Interviewer: How does a binder grip a surface where small, greasy helix side chains lie beside charged groups and a loop's exposed backbone? That is the problem at this site on a response regulator from an unclassified Variovorax.

The target is: MNRATFVVEDIQVIRDELMPSMVELANARLVGFADNEADAVDWFHDHANVWDDAVIDLFYPHGTGLGVLAALVGRSFDQRAIVLTNYCTESMRARCSALGADAIFDKSTQLDGFFAYLRRTVR

The starting nanobody is: EVQLVESGGGLVQAGGSLRLFCAASGFTSSRPNAAWLRQAPGKRREWVALITSGGETYYADSVKDRFTISRDNAKNTVSLQMNSLKPEDTAIYFCARVRDGERPLWGQGTQVTVSS

The two are predicted to dock like this:
Amino acid sequence: MNRATFVVEDIQVIRDELMPSMVELANARLVGFADNEADAVDWFHDHANVWDDAVIDLFYPHGTGLGVLAALVGRSFDQRAIVLTNYCTESMRARCSALGADAIFDKSTQLDGFFAYLRRTVR
Amino acid sequence: EVQLVESGGGLVQAGGSLRLFCAASGFTSSRPNAAWLRQAPGKRREWVALITSGGETYYADSVKDRFTISRDNAKNTVSLQMNSLKPEDTAIYFCARVRDGERPLWGQGTQVTVSS
């Protein structure tokens, strides 16, 4: 089952590596991306029914990804908010959890786990 | 079913203060992660403050140094002290509380209106 996936990532080089890998390794169906919080929040507001997974980088310390998570509170139970970031400290995990993230993965050490999670169906 | 009830909202003049409370029934954890969010008319929901199970606090830039989140484990409540209120703080304020690995529970919200 190809899950409709939207990516929030500000760095083009990372998008260019990550997004094809998500298609190849996790069978994701990419529906778009945003490179900043405001555009991401607007997209989710305007497209509530057309996505299954949100993959969100965080921009510490200004909290750009945290604002996206806050906007996704109240989403459908079938919609996942997945954080993928280089700032995967215990504190950041707690902050993301408080804002309703379904999972958080470290970009540098947990990519295999991220792709495995992304392939799973929602249960 | 666990429910969260926010309270303490009201009408206040700019420069004033309010304290919001978030009470939960049915929660067995004494120290869940918690957050306050708000939504102004015609605006997107935004996060305001959060407190981790370990007691660390974080604030959005727009409220830093004016708002304080705290937790009372004996009363199973989370509160938000709001000082130096501005008209732009006018919003419905929602409490979210979460156990690890679960989605947050949140309530119907409490209205805060700050007049100039």
């Amino acid at each position: 089952m190809n899950r409709a996936t939207f990516v929030v990532e500000d760095i083009q080089v990372i998008r260019d590596e990550l997004m094809p890998s998500m298609v190849e390794l996790a069978n994701a169906r990419l529906v778009g991306f945003a490179d900043n919080e405001a555009d991401a929040v607007d997209w989710f507001h305007d497209h509530a029914n057309v996505w299954d997974d949100a993959v969100i980088d965080l921009f510490y310390p200004h909290g750009t990804g945290l604002g996206v998570l806050a906007a996704l509170v109240g989403r459908s139970f079938d919609q996942r908010a997945i954080v993928l970031t280089n700032y995967c400290t215990e504190s950041m995990r707690a902050r993301c959890s408080a804002l309703g993230a379904d999972a958080i993965f470290d970009k540098s050490t947990q990519l295999d786990g991220f792709f495995a999670y992304l392939r799973r169906t929602v249960r | 079913e666990v429910q969260l009830v926010e309270s303490g909202g009201g009408l206040v003049q700019a420069g004033g203060s309010l304290r919001l409370f978030c009470a939960a029934s049915g929660f067995t954890s004494s120290r869940p992660n918690a957050a306050w969010l708000r939504q102004a008319p015609g605006k997107r929901r935004e996060w305001v403050a959060l407190i981790t199970s370990g007691g660390e606090t974080y604030y959005a830039d727009s409220v830093k140094d004016r708002f304080t989140i705290s937790r009372d484990n004996a009363k199973n409540t989370v509160s938000l002290q709001m000082n130096s209120l501005k008209p732009e703080d006018t919003a419905i304020y929602f409490c979210a509380r979460v156990r690890d690995g679960e989605r947050p529970l949140w309530g119907q919200g409490t209205q805060v209106t700050v007049s100039s």

Designer: Every structure and binding effect here is computed, and none is measured. Numbering runs sequentially along each chain, without an antibody scheme. Each step mutates the binder and is compared with the best design so far.

Interviewer: V98 in CDR3 rests against target A98. How would you characterise the impact of V98T on the bound state?

Designer: It is predicted to be stabilised, so T98 is carried forward. Threonine only grazes target S97 and A98. Its hydroxyl may suit this partly polar spot, though the contacts don't explain the gain.

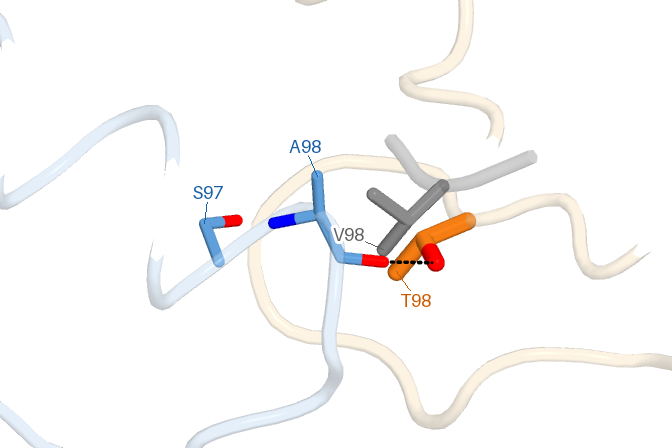
V98T beside target S97 and A98, with the old side chain grey, the new one orange and target residues blue. Dashes in these pictures mark polar contacts in a single prediction; the description keeps to bonds found in a majority of the models.

Interviewer: R103 in CDR3 lies against target R75 and F77, forms a salt bridge with D102, and hydrogen-bonds to the backbone of S76, F77 and Q79. Can R103Y be regarded as beneficial for engagement?

Designer: No, it is predicted to be highly detrimental, and no reliable pose emerges. Tyrosine probably cannot replace arginine's charge and multiple hydrogen-bond donors.

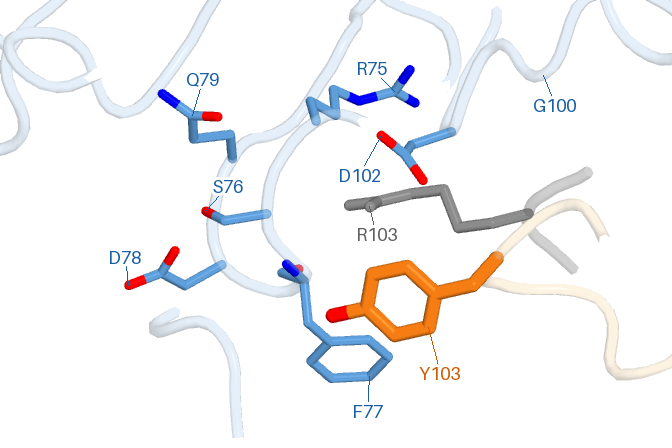
R103Y with target R75, S76, F77, Q79 and D102.

Interviewer: In CDR3, T98 grazes target S97 and A98, while G101 has no steady contact. Will the target be bound less tightly after T98V with G101D?

Designer: Yes, far less tightly in the prediction, with no dependable pose. Valine merely restores the starting residue, so I suspect the loop also needs glycine's flexibility or dislikes the added charge.

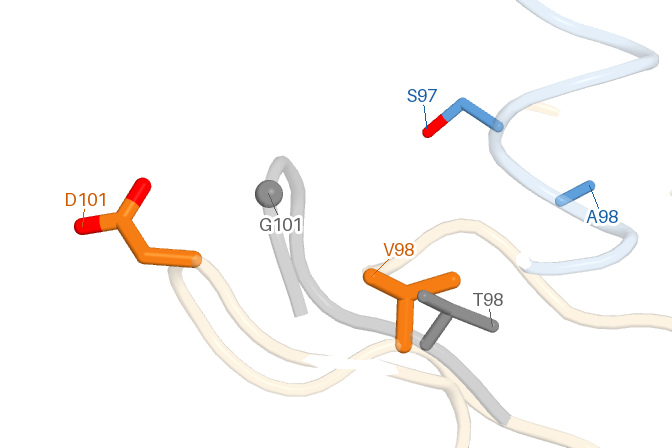
T98V and G101D with target S97 and A98.

Interviewer: N33 in CDR1 hydrogen-bonds to target S97 and touches A98. L50 in CDR2 meets target R95, A98 and L99. Does N33P with L50P cost us anything?

Designer: Yes, much predicted binding is lost, and the binder's placement becomes uncertain. Proline restricts the backbone and removes its amide hydrogen, so either mutation could distort the binding surface.

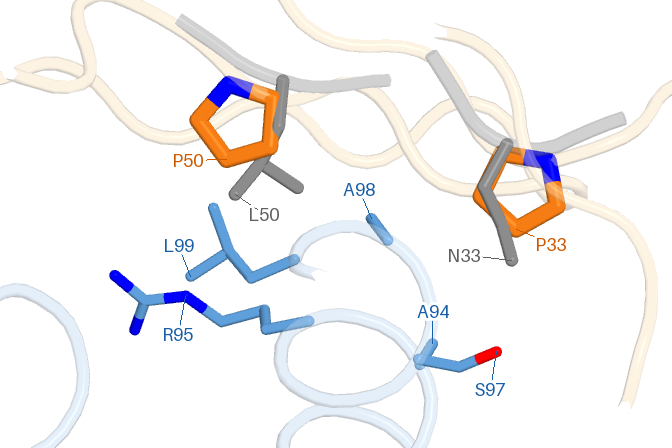
N33P and L50P with target R95, S97, A98 and L99.

Interviewer: How does L50Y, replacing that leucine against target R95, A98 and L99, affect the bound state?

Designer: The modelled state is strongly destabilised, with no convincing arrangement. The ring may be too bulky to fit against the helix.

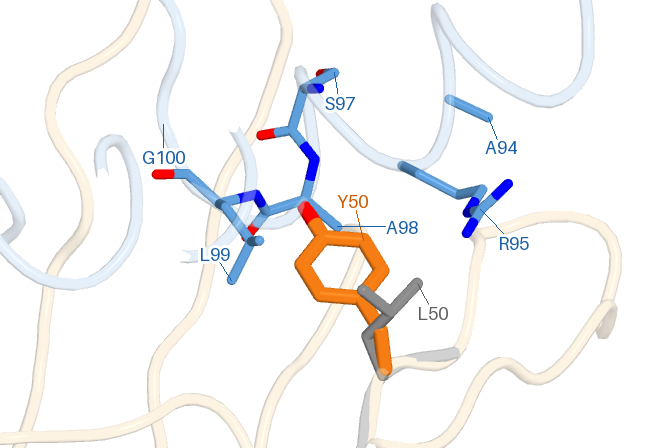
L50Y with target R95, A98 and L99.

Interviewer: T98 has only its light contact with target S97 and A98. Is T98I beneficial?

Designer: No, it is computed to be very detrimental, leaving no trustworthy pose. A larger side chain without the hydroxyl may fit this spot poorly.

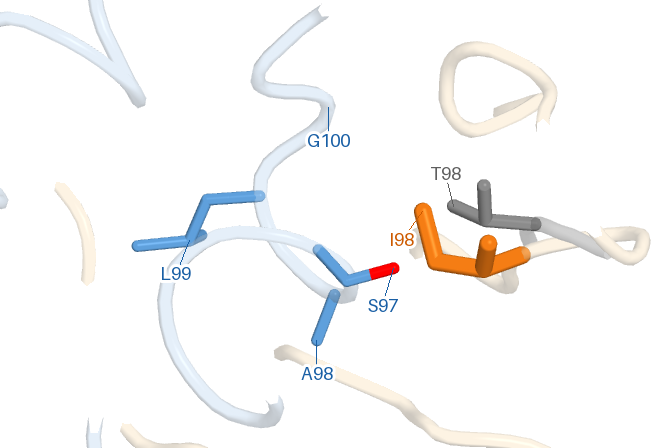
T98I with target S97, A98, L99 and G100.

Interviewer: N33 bonds to target S97, which CDR3's D100 just brushes. Is the target held less tightly after N33D with D100Y?

Designer: Yes, less tightly, the prediction says. Neither new residue keeps a steady contact, and binder R44 loses its salt bridge to target D42. Losing asparagine's hydrogen bond may contribute, but this step cannot separate the mutations.

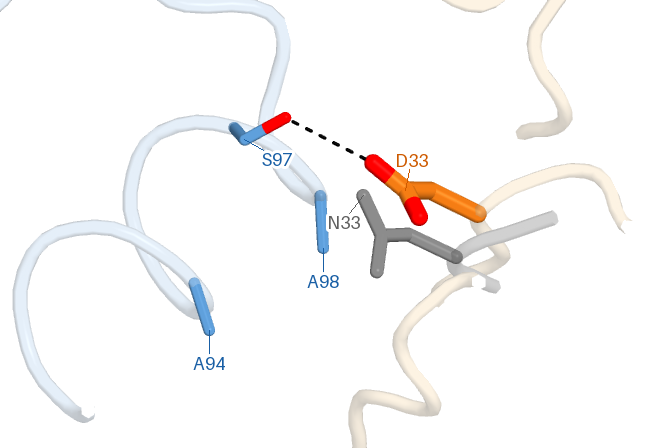
N33D with target A94, S97 and A98.

Interviewer: Does D100T alone, at that faint contact with target S97, cost any binding?

Designer: No cost; predicted binding holds about level, and the mutation is not carried forward. Threonine makes no lasting contact, suggesting that the aspartate contributes little.

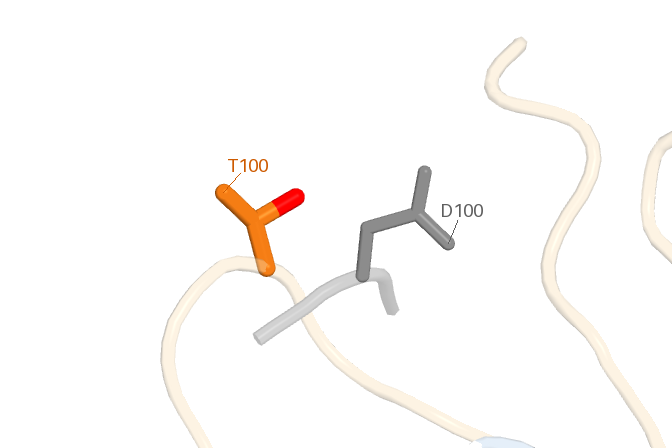
D100T, with no target residue close enough to be drawn.

Interviewer: Back at T98, which skims target S97 and A98, what does T98F do to the bound state?

Designer: Its predicted stability is essentially unaltered, so T98 stays. The ring presses on target A94, S97 and A98, and the pose shifts. Binder R44 gains a salt bridge to target E37, while binder N33 loses its contacts. Gains and losses plausibly cancel.

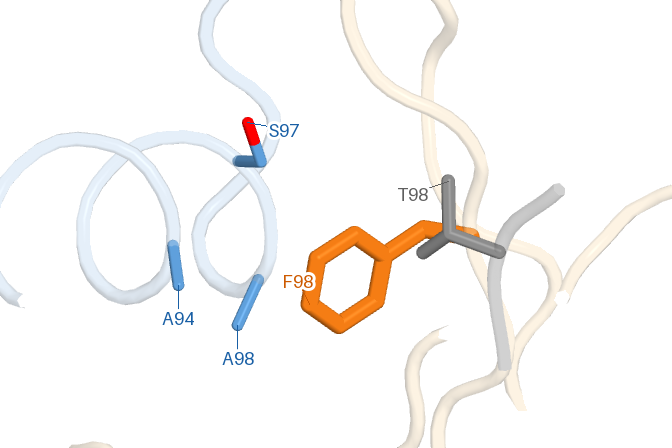
T98F with target A94, S97 and A98.

Interviewer: Can T98L, at the same light contact, be regarded as beneficial?

Designer: No, it is predicted to be severely detrimental, without a credible pose. Size alone cannot explain that, given phenylalanine. Perhaps larger residues fit only if the binder finds a compensating shift.

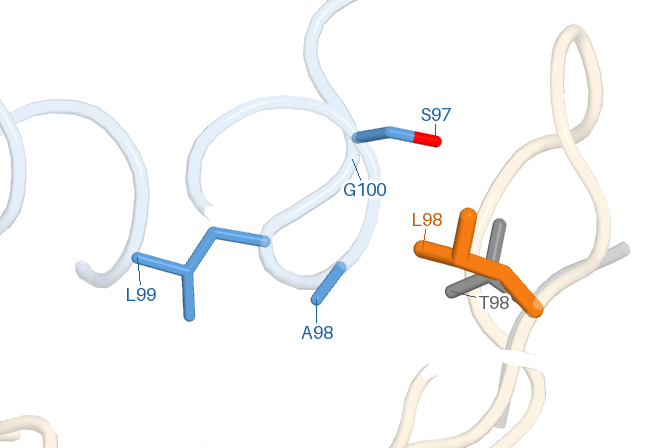
T98L with target S97, A98, L99 and G100.

Interviewer: N33 engages target S97 and A98. Will binding be less tight after N33D by itself?

Designer: Yes, far less tight, as modelled, and no clear pose appears. Aspartate keeps the shape but swaps a hydrogen-bond donor for negative charge, probably a poor trade here. Why the loss is milder alongside D100Y is unexplained.

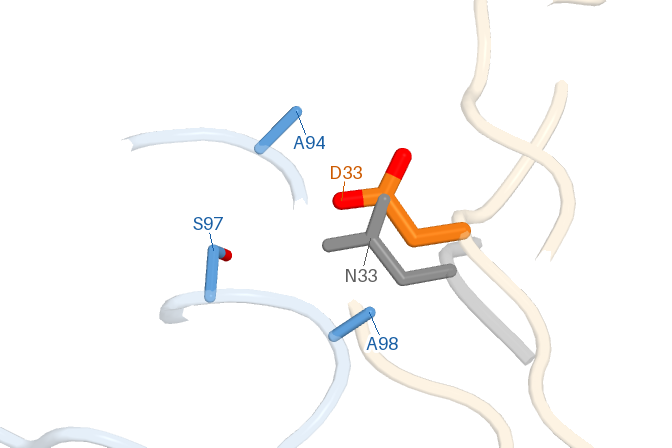
N33D with target A94, S97 and A98.

Interviewer: N33 and L50 together cover target R95, S97, A98 and L99. Does N33L with L50W cost us anything?

Designer: Yes, the computed loss is large, with no settled placement. Leucine cannot make asparagine's hydrogen bond, and tryptophan may crowd the helix. Either could be responsible.

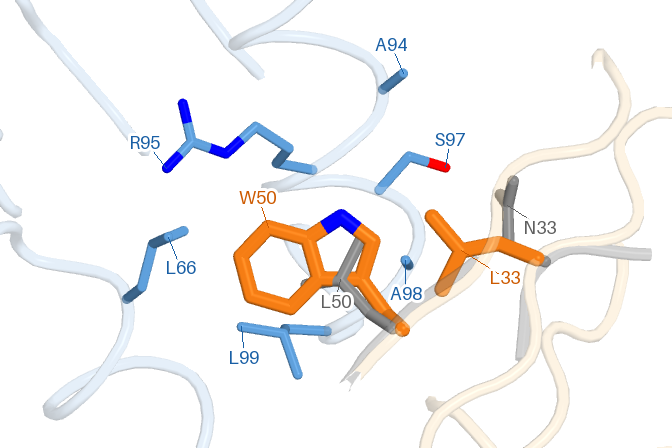
L50W and N33L with target L66, R95, S97, A98 and L99.

Interviewer: A35 in CDR1 just reaches target A98 and L99, and E56 in CDR2 brushes target S91. How would you characterise A35T with E56S?

Designer: The bound state is predicted to be destabilised. T35 sits against target A98, but S56 has no regular partner, and binder N33 loses its bond to target S97. Added bulk or shortened reach may disturb the fit.

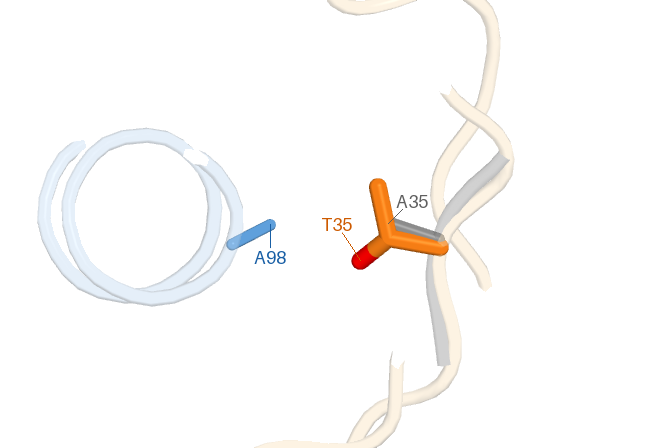
A35T with target A98.

Interviewer: Y58 in CDR2 hydrogen-bonds to target S91 and leans on R95, while binder D100 grazes target S97. Is Y58F with D100N beneficial for engagement?

Designer: Yes, it is predicted to be beneficial, and both join the best design so far. F58 stays against target R95, and N100 has no steady contact. Binder E56 now bonds to target S91, perhaps making tyrosine's hydroxyl dispensable, and binder N33 reaches target A94. Neither mutation can take sole credit.

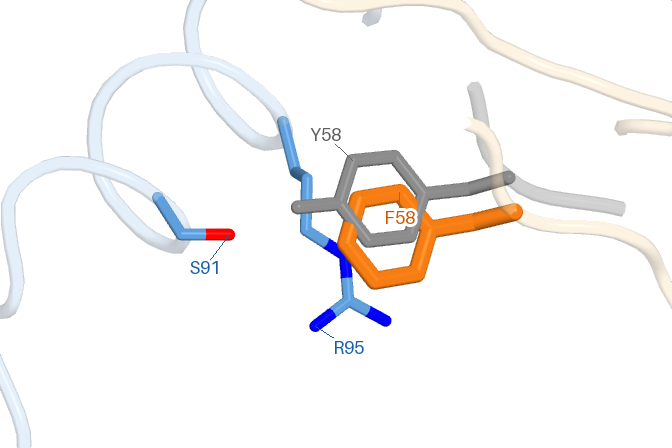
Y58F with target S91 and R95.

Interviewer: R103 still holds the target's loop backbone and D102. Will the target be bound less tightly after R103G?

Designer: Yes, far less tightly, by prediction. The binder adopts a different pose, with a backbone hydrogen bond from G103 to target N49. Removing the side chain apparently removes an anchor.

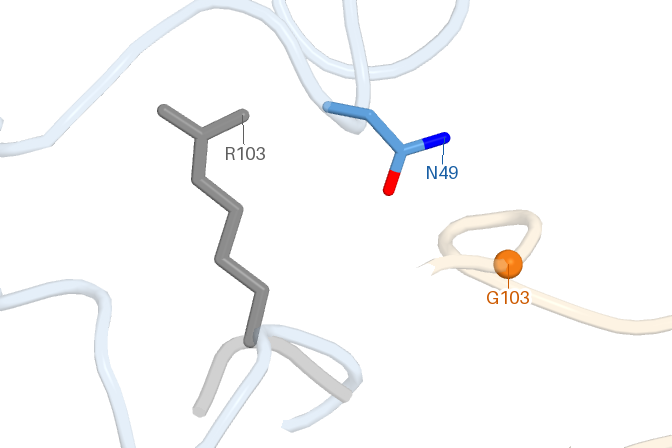
R103G with target N49.

Interviewer: Does R103K, at those same loop and salt-bridge contacts, cost us anything?

Designer: Yes, predicted binding is lost. Lysine keeps the bridge to target D102 and the bonds to F77 and Q79, but misses S76. Binder E56 also loses its bond to target S91. Charge alone seems insufficient without arginine's spread of donors.

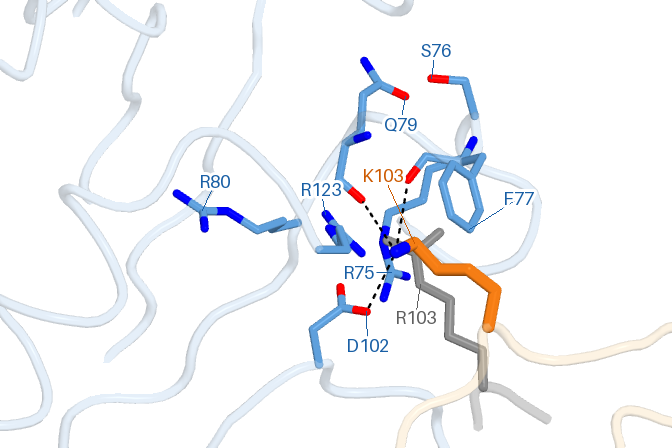
R103K with target R75, S76, F77, Q79 and D102.

Interviewer: T52 in CDR2 touches target A94, and P104 in CDR3 sits on target G100. What is the impact of T52A with P104T?

Designer: The computed bound state is greatly destabilised, and its geometry is uncertain. Alanine may give up packing, while replacing proline may loosen the loop beside binder R103. Their shares are unknown.

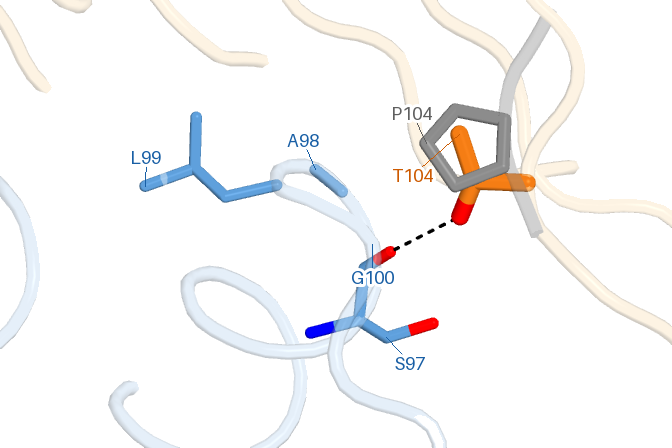
P104T with target S97, A98, L99 and G100.

Interviewer: L50 now rests on target R95. Can L50I be regarded as beneficial?

Designer: Yes, the prediction favours it, and I50 is carried forward. It contacts target R95 and L99, while binder T98 settles against target S97. Branching nearer the backbone probably improves the fit without adding volume.

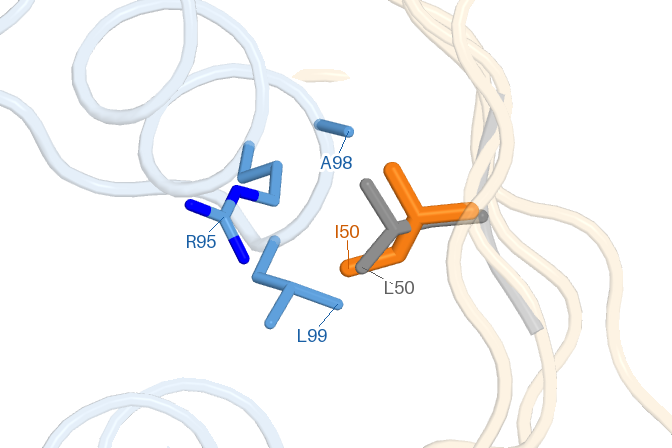
L50I with target R95, A98 and L99.

Interviewer: E56 hydrogen-bonds to target S91, and P104 meets target G100. Is binding less tight after E56V with P104L?

Designer: Yes, it is expected to be far less tight. V56 loses contact, although L104 reaches target V73, L99 and G100. The extra greasy contact apparently cannot repay the lost hydrogen bond, the lost rigidity, or both.

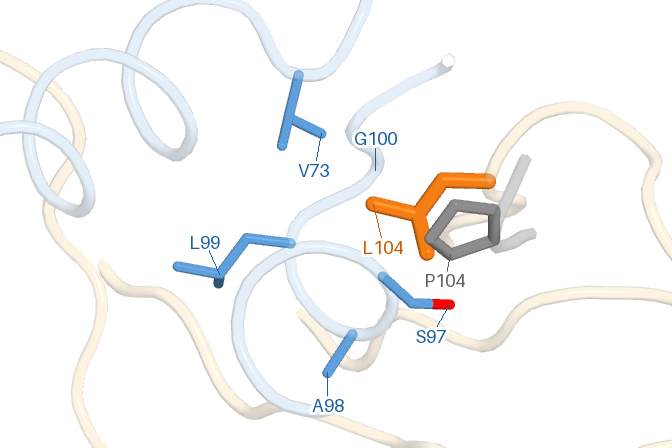
P104L with target V73, L99 and G100.

Interviewer: Which design comes out best overall?

Designer: The one carrying L50I, Y58F, V98T and D100N. It is predicted to bind far better than the start, with a confidently modelled interface.

Its sequence is: EVQLVESGGGLVQAGGSLRLFCAASGFTSSRPNAAWLRQAPGKRREWVAIITSGGETFYADSVKDRFTISRDNAKNTVSLQMNSLKPEDTAIYFCARTRNGERPLWGQGTQVTVSS

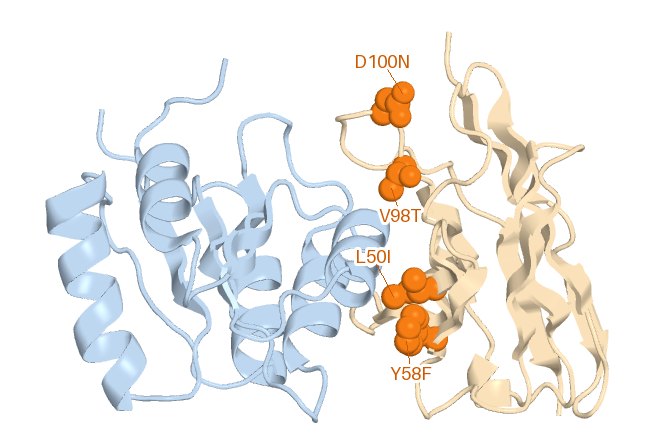
The whole final complex, with the target pale blue, the binder pale orange and side chains that differ from the start as orange spheres.

Interviewer: What does this target want from a binder?

Designer: The predictions favour arginine at binder position 103, bonding to the target's loop backbone and D102 despite the like charge of nearby R75. Against the target helix from S91 to L99, they favour asparagine at 33, isoleucine at 50 and small, polar threonine at 98. Binder F58 covers target R95, and binder E56 bonds to target S91. Those two, along with binder T52, N100, G101 and P104, are supported only by paired mutations.

The unmutated framework supplies the rest of the modelled interface. Binder L37, W47 and W106 cover the greasy patch around target L66, A70, V73 and L99. Binder R44 pairs with target D42, and binder R45 bonds to the backbone of target V73.

The predictions argue against replacing R103, even with lysine, and against aspartate at 33, large rings at 50, and isoleucine or leucine at 98. They favour close fit and preserved hydrogen bonding over added hydrophobic bulk.